The site on this Sphingomonadales protein, which contains a glycosyl transferase family 28 C-terminal domain, posed a mixed chemical problem. A binder had to cover greasy helical surfaces while satisfying the histidines, charged side chains and exposed backbone around them.

Target sequence: MRLTMAGSRGEGRRRILGSGAMIFASVGSMMPFDRMTRAIDEWAAAHPSVPVFLQIGDGAYEPKACEWKRMVSHGEYQRHLNACSLFVAHVGMGSILQALEIGKPTLLMPRRASLREHTTDHQLDTAGKFRNRPGLLIVEEADDLKAAMTRLIEQPMEGPQGIAPHAPAETIANIRSHLARFA

Starting 73-residue minibinder: MIRIYERDDLVDDDGVRRLHEIRLPDGSEIWILRTPDGRVVVHDVDGPPLEAREEDVEALLRAARALVARARR

Backbone model:
């Protein structure tokens, strides 16, 4: 009896192998982005079997259905990002760079100046540059974000590393050769 | 036409600084970025980001600037 229970060993083994669906979400640490925070929290309430950790920054809306913090350290951010099966973020260049470097499938939603989520529409401009990038999906509305979260948890996309990597020196040389074609 | 933009409004979201943009006639863009931890990254927007040494960045910019100068003559 005291030695072990099969259920306990099964649960421990599953926790050890627990690379099941989980979401790390970051709306950024600048101006409030309650529209995105609320959408993610509503999704989490509807999907309680999928763990969500959410960085909300300075927003007034406090999530009720998922774990959250206002700010995370760089190390904590990296641990969440590496562990998640889906990254959900505002269209911040740092978020995009980390997704591309790690190769994490990423769902993005841009802040809008007209909604007082940013001082400019810079994130809309950035979204335009990455709109066709494999492994990144950009949506502009909260309902589309929630629909995409459901779809991507059920049918994961490949991360942005779907393009075969080159050695870094060869890739810099390829960029220089590209420039030289316009000489 | 090749164009190089120096981004005086450098701070992007999440603390990334966009130092330069090189825009090529075929619609390609190459961004030179600095991360919050001080790394310099060269990013062909259609490809993977690449951490770069200062000398590689200087060589890219020199080549791009030479092309811009020739086109304006």
């Amino acid at each position: 009896m005291r030695l072990t229970m099969a259920g306990s060993r099964g649960e421990g083994r599953r926790r050890i192998l627990g690379s099941g669906a989980m979401i790390f979400a970051s709306v950024g640490s600048m101006m409030p982005f309650d529209r995105m925070t609320r959408a993610i929290d509503e999704w989490a309430a509807a999907h309680p079997s999928v763990p969500v950790f959410l960085q909300i920054g300075d927003g007034a809306y406090e999530p009720k259905a998922c774990e959250w913090k206002r700010m995370v350290s760089h190390g904590e951010y990296q641990r969440h990002l590496n562990a998640c099966s889906l990254f959900v973020a505002h269209v911040g260049m740092g978020s995009i760079l980390q997704a591309l470097e790690i190769g994490k499938p990423t769902l993005l939603m841009p802040r809008r100046a007209s909604l007082r989520e940013h001082t400019t529409d810079h994130q809309l401009d950035t979204a335009g540059k990455f709109r066709n990038r494999p492994g990144l999906l950009i949506v502009e509305e909260a309902d589309d974000l929630k629909a995409a979260m459901t779809r991507l948890i059920e049918q994961p996309m490949e991360g942005p590393q779907g393009i075969a990597p080159h050695a870094p020196a060869e890739t810099i040389a390829n960029i220089r050769s590209h420039l030289a074609r316009f000489a | 036409m090749i164009r190089i933009y120096e981004r005086d409004d450098l701070v992007d979201d999440d603390g990334v600084r966009r130092l330069h943009e090189i825009r090529l006639p075929d619609g390609s863009e190459i961004w030179i970025l600095r991360t919050p931890d001080g790394r310099v990254v060269v990013h062909d927007v259609d490809g993977p980001p690449l951490e770069a040494r200062e000398e590689d960045v200087e060589a890219l910019l020199r080549a791009a600037r030479a092309l811009v100068a020739r086109a304006r003559r």

All structures and binding effects here were computed, and only experiments could confirm them. Every mutation was made in the binder.

## Round 1: L33 and L67

L33I+L67A versus the starting design gave the predicted binding advantage to the start. Strand residue L33 had packed on target L97, and helix residue L67 on target L179 and A183. Rebranching one and shortening the other may have loosened both patches, but the variant could not be placed reliably.

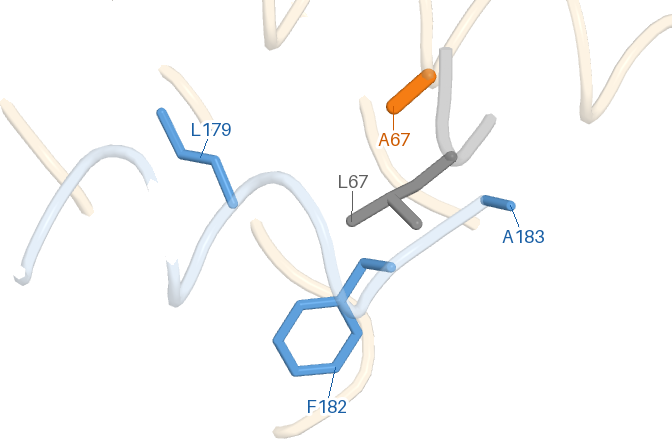
L67A near target L179, F182 and A183, with the old side chain gray, the new one orange and target residues blue. The close-ups each come from a single predicted structure, whose polar contacts are dashed; the text goes by what most predictions agree on, which may be fewer bonds.

## Round 2: P49 and L67

Carrying P49W+L67W, the complex appeared less stable than the start in the prediction. Strand residue P49 had rested against target L97, L100 and E101. Tryptophan may have been too bulky there or at 67, though no dependable structure emerged to show it.

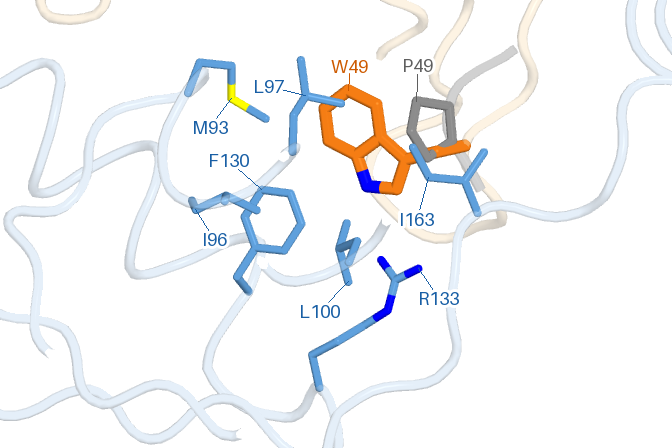
P49W with target L97, L100, F130 and I163.

## Round 3: D14 and L60

D14S+L60Y seemed to hurt predicted binding, and the pose was uncertain. Loop residue D14 had hydrogen-bonded to target H90 and S95 and the backbone of G94 and S95, a natural setting for a carboxylate. Serine offered less reach and no charge, while tyrosine enlarged a helix residue that had packed on target I175, R176 and L179.

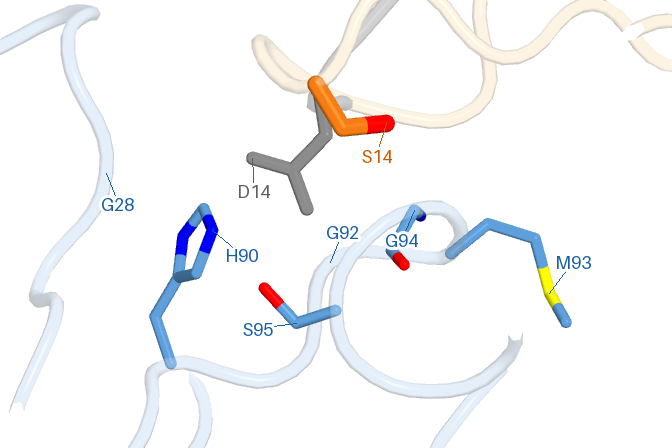
D14S, laid onto the earlier design's pose, near target H90, G94 and S95.

## Round 4: A52 and L67

For A52K+L67F, the computed binding verdict was unfavorable. Loop residue A52 had only grazed target I172, a poor partner for a charge, and phenylalanine put a rigid ring in place of L67. Without a trustworthy pose, neither could be singled out.

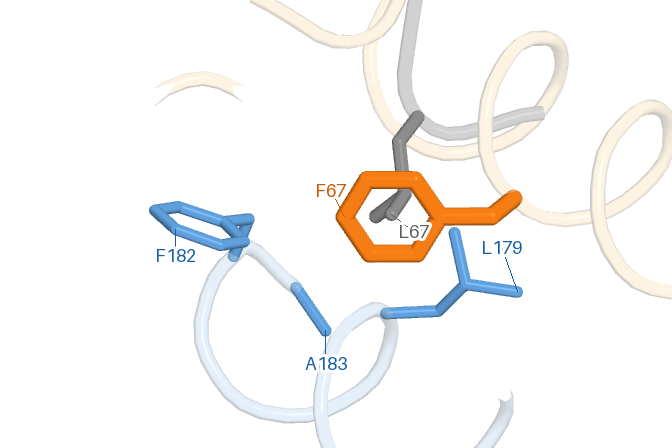
L67F beside target L179, F182 and A183.

## Round 5: R39 and A59

With R39K+A59L, predicted binding was lower. Strand residue R39 had formed a salt bridge with target E101, and helix residue A59 had brushed target R176. Lysine kept the charge but had shorter reach, and leucine added bulk. The placement was too doubtful to show which mattered.

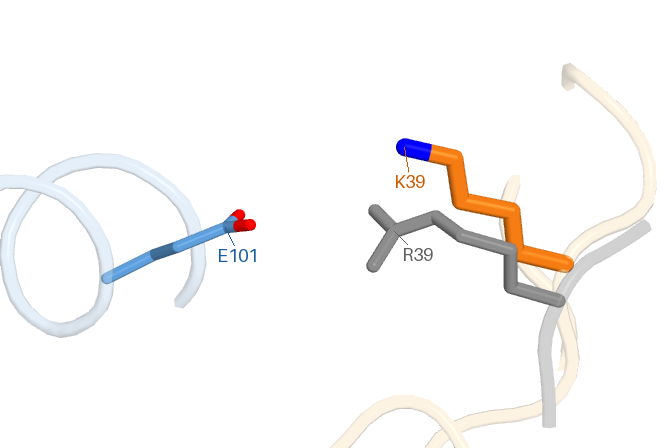
R39K and target E101.

## Round 6: I2 and V42

The prediction for I2N+V42F was impaired binding, with no well-defined complex. Loop residue I2 had made no lasting target contact, whereas strand residue V42 had packed on target I172. Crowding by the ring was plausible, but so was an effect of asparagine on the binder's fold.

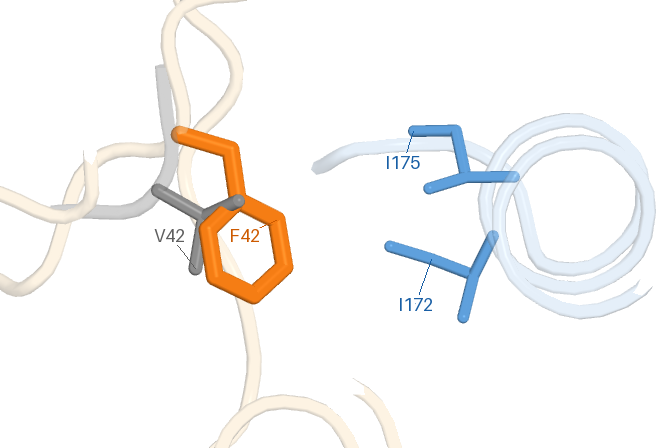
V42F near target I172 and I175.

## Round 7: D14 and L60

D14R+L60Y versus the start gave the start a large predicted advantage, and the variant's position was unresolved. Since round 3 shared L60Y, arginine appeared more damaging than serine at 14. A long cation probably suited the backbone amides of target G94 and S95 poorly.

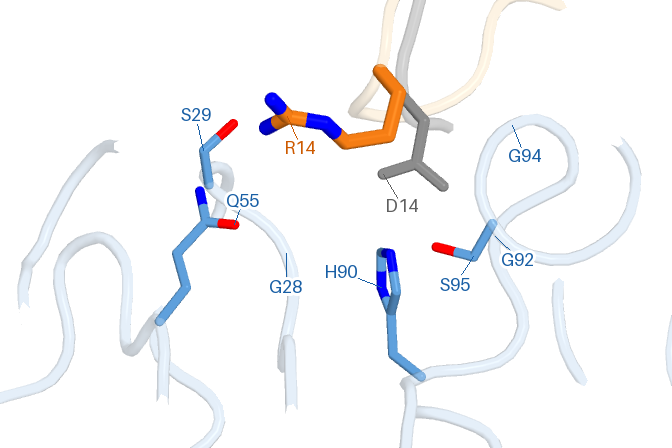
D14R, laid onto the earlier design's pose, near target H90, G92, G94 and S95.

## Round 8: I30 and L67

Carrying I30M+L67H, the modelled complex appeared less stable than the start. Strand position 30 kept target I175 and position 67 kept target A183, but both lost target L179. Uncovering that leucine may have outweighed gains elsewhere, such as binder W31 meeting target T126.

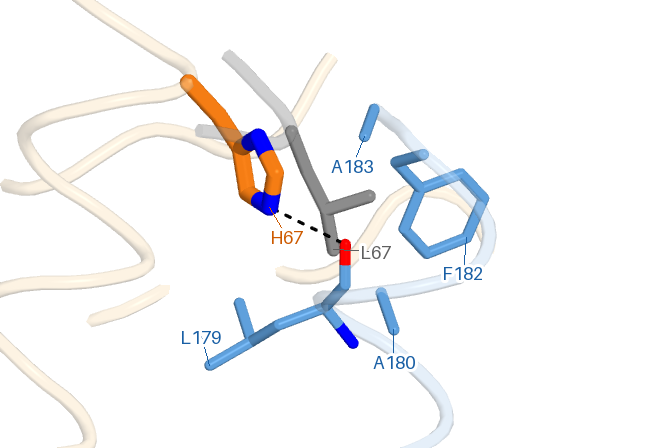
L67H with target L179, A180, F182 and A183.

## Round 9: V45 and A64

V45L+A64W was predicted to hurt binding. Loop residue V45 had packed on target K129 and F130, its backbone hydrogen-bonding to target R133. Helix residue A64 had just reached target L179, where tryptophan may have been too large, although no credible pose was available to check.

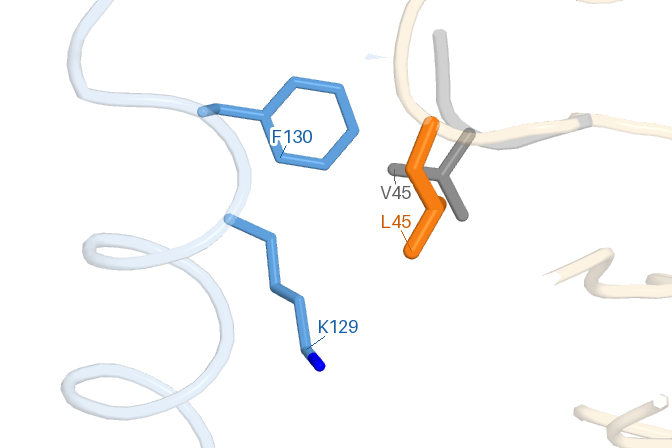
V45L beside target K129 and F130.

## Round 10: I2 and V16

The predicted binding verdict on I2F+V16W was unfavorable, and the binder's placement was unclear. I2 had offered no steady contact to lose, but loop residue V16 had packed on target M93 and L97. An indole there might have displaced the nearby aspartates from their hydrogen bonds.

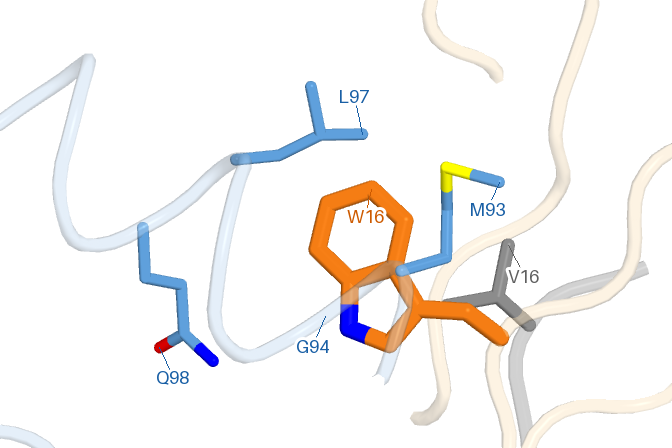
V16W near target M93, G94, L97 and Q98.

## Round 11: V42 and V45

For V42F+V45M, computed binding was lower, again without a reliable structure. Both valines had covered nonpolar surface, at target I172 and F130 respectively. V42F had now appeared in two losing pairs, which cast suspicion on it without isolating it.

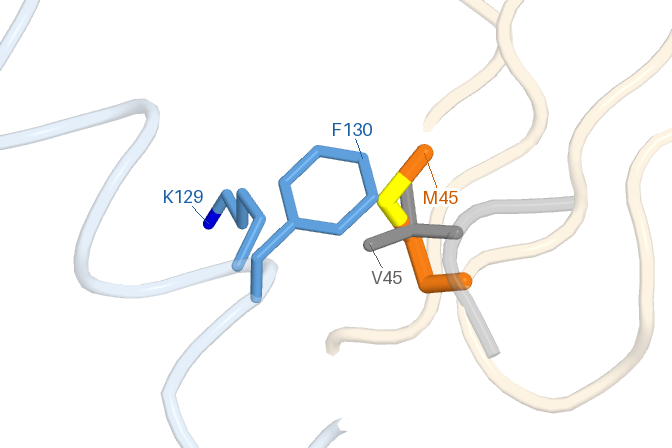
V45M beside target K129 and F130.

## Round 12: H43 and V45

The prediction for H43F+V45F was improved binding, making this the best design so far. Strand residue H43 had touched only target F130, while F43 also reached M93, L97 and L100. A nonpolar ring plausibly suited that hydrophobic cluster better than imidazole.

F45 kept the packing on target K129 and F130, though its backbone bond to R133 lapsed. Binder P49 gained target I163 and a backbone hydrogen bond with A164. Both mutations were carried forward, their separate contributions unknown.

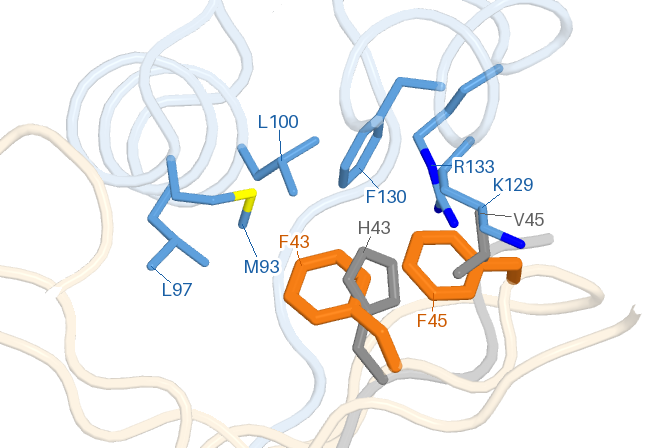
H43F and V45F with target M93, L97, L100, K129, F130 and R133.

## Round 13: L24 and D26

L24N+D26P versus the best design so far was a tie in predicted binding, so neither was kept. Strand residue L24 had packed on target H178 and F182. Asparagine retained F182 and hydrogen-bonded to the backbone of L179 and F182, while loop position 26 lost its F182 contact. The changes may have offset each other.

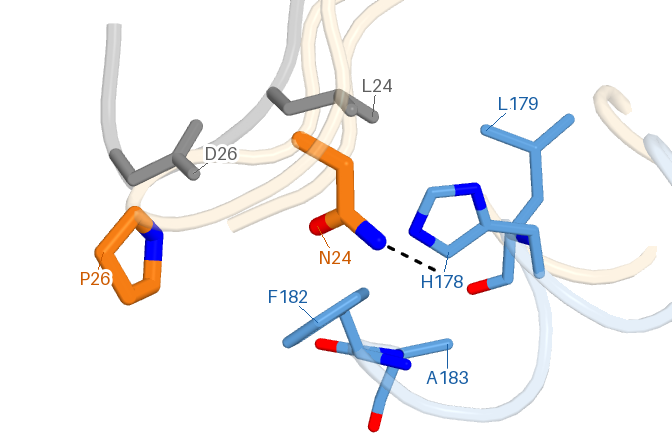
L24N and D26P near target H178, L179, F182 and A183.

## Round 14: E29 and R39

Carrying E29R+R39I, the complex was predicted to be less stable than the best design so far. Strand position 29 traded its salt bridge with target K129 for one with target D125, and I39 lost the bridge to target E101. Binder D12 and D13 also lost hydrogen bonds to target H122 and H118. The new charge pair apparently did not compensate.

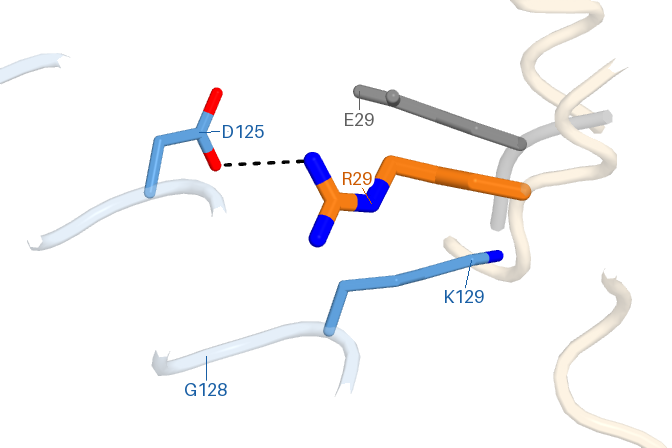
E29R with target D125, G128 and K129.

## Round 15: D26 and D56

D26A+D56F seemed not to matter for predicted binding and was set aside. A26 gave up target F182, and helix position 56 shifted its packing from target I172 to I175. Together with round 13, this suggested that D26 was dispensable.

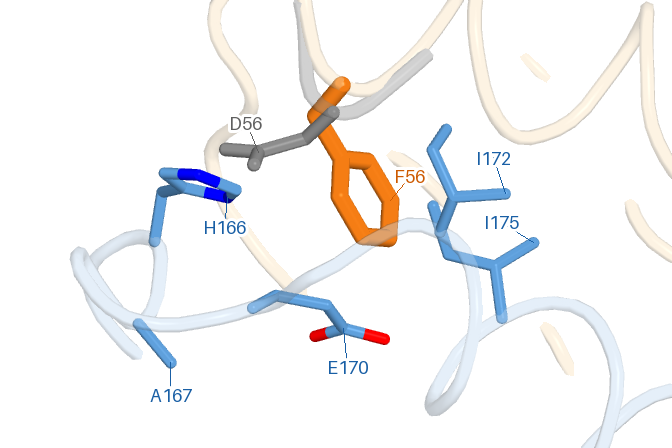
D56F near target H166, I172 and I175.

## Round 16: P49 and A64

For P49V+A64V, the computed binding verdict was strongly favorable, and it became the best design so far. V49 kept proline's packing on target I163 and backbone bond with A164, and added L100. Valine also suits a strand better than proline does. V64 packed on target L179, which alanine had only skimmed.

Elsewhere, binder F43 reached target I96 and the backbone of binder D44 bonded to target R133, although binder D14 lost its bond to target G94. Modest nonpolar side chains may have fitted where the tryptophans of rounds 2 and 9 had not, but neither valine was tested alone.

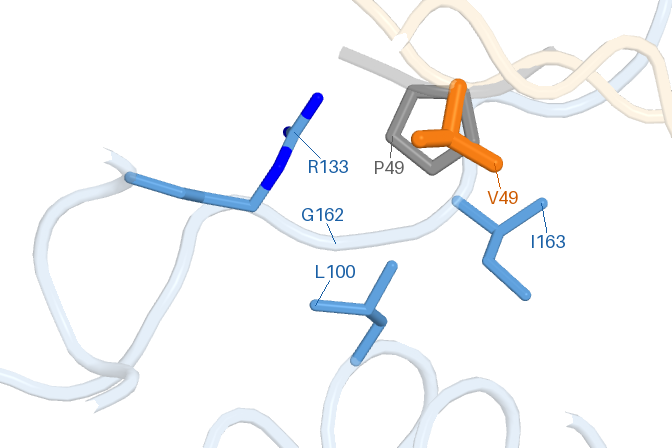
P49V with target L100, R133, G162 and I163.

## Round 17: D46 and D56

With D46P+D56L, predicted binding was far lower than for the best design so far. Loop residue D46 had lightly touched target R131 and R133, and proline grazed only R133. L56 kept target I172 but lost P168. The D44 bond to target R133 and the F43 contact with target I96 disappeared. Proline may have distorted the loop, since a hydrophobic residue at 56 had been tolerated in round 15, albeit in a different design.

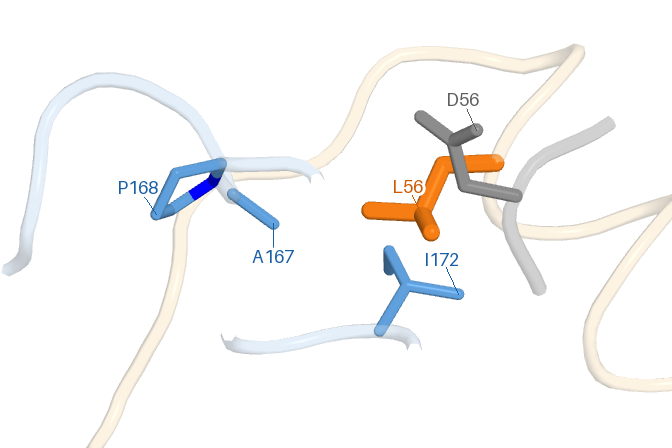
D56L near target A167, P168 and I172.

## What the target wants

The best design overall came from round 16 and carried H43F+V45F+P49V+A64V. It had a confidently modelled interface and was predicted to bind far better than the start.

Final sequence: MIRIYERDDLVDDDGVRRLHEIRLPDGSEIWILRTPDGRVVVFDFDGPVLEAREEDVEALLRAVRALVARARR

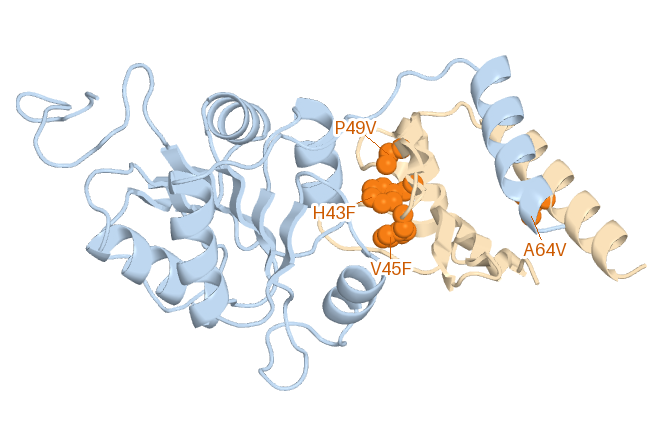
The final complex, with the target pale blue, the binder pale orange and side chains that differ from the start as orange spheres.

The predictions favored a hydrophobic center, with phenylalanine at binder 43 against target M93, I96, L97, L100 and F130, and another at 45 against K129 and F130. They favored valine at 49 against target L100 and I163, and at 64 against L179, with binder L60 and L67 covering the same target helix. Backbone hydrogen bonds from binder 44, 45 and 47 to target R133, and from 49 and 51 to target A164, bordered this packing.

At the polar rim, they favored keeping binder D12, D13 and D14 against target H122, H118, Q123, H90 and S95, along with the salt bridges from binder E29 to target K129 and binder R39 to target E101. Binder positions 24 and 26 appeared more forgiving.

The changes to avoid were arginine at 14 and, less certainly because they were never isolated, proline at 46, tryptophan at 16, 49 or 64, aromatic rings at 42 or 60, and the tested replacements for L67.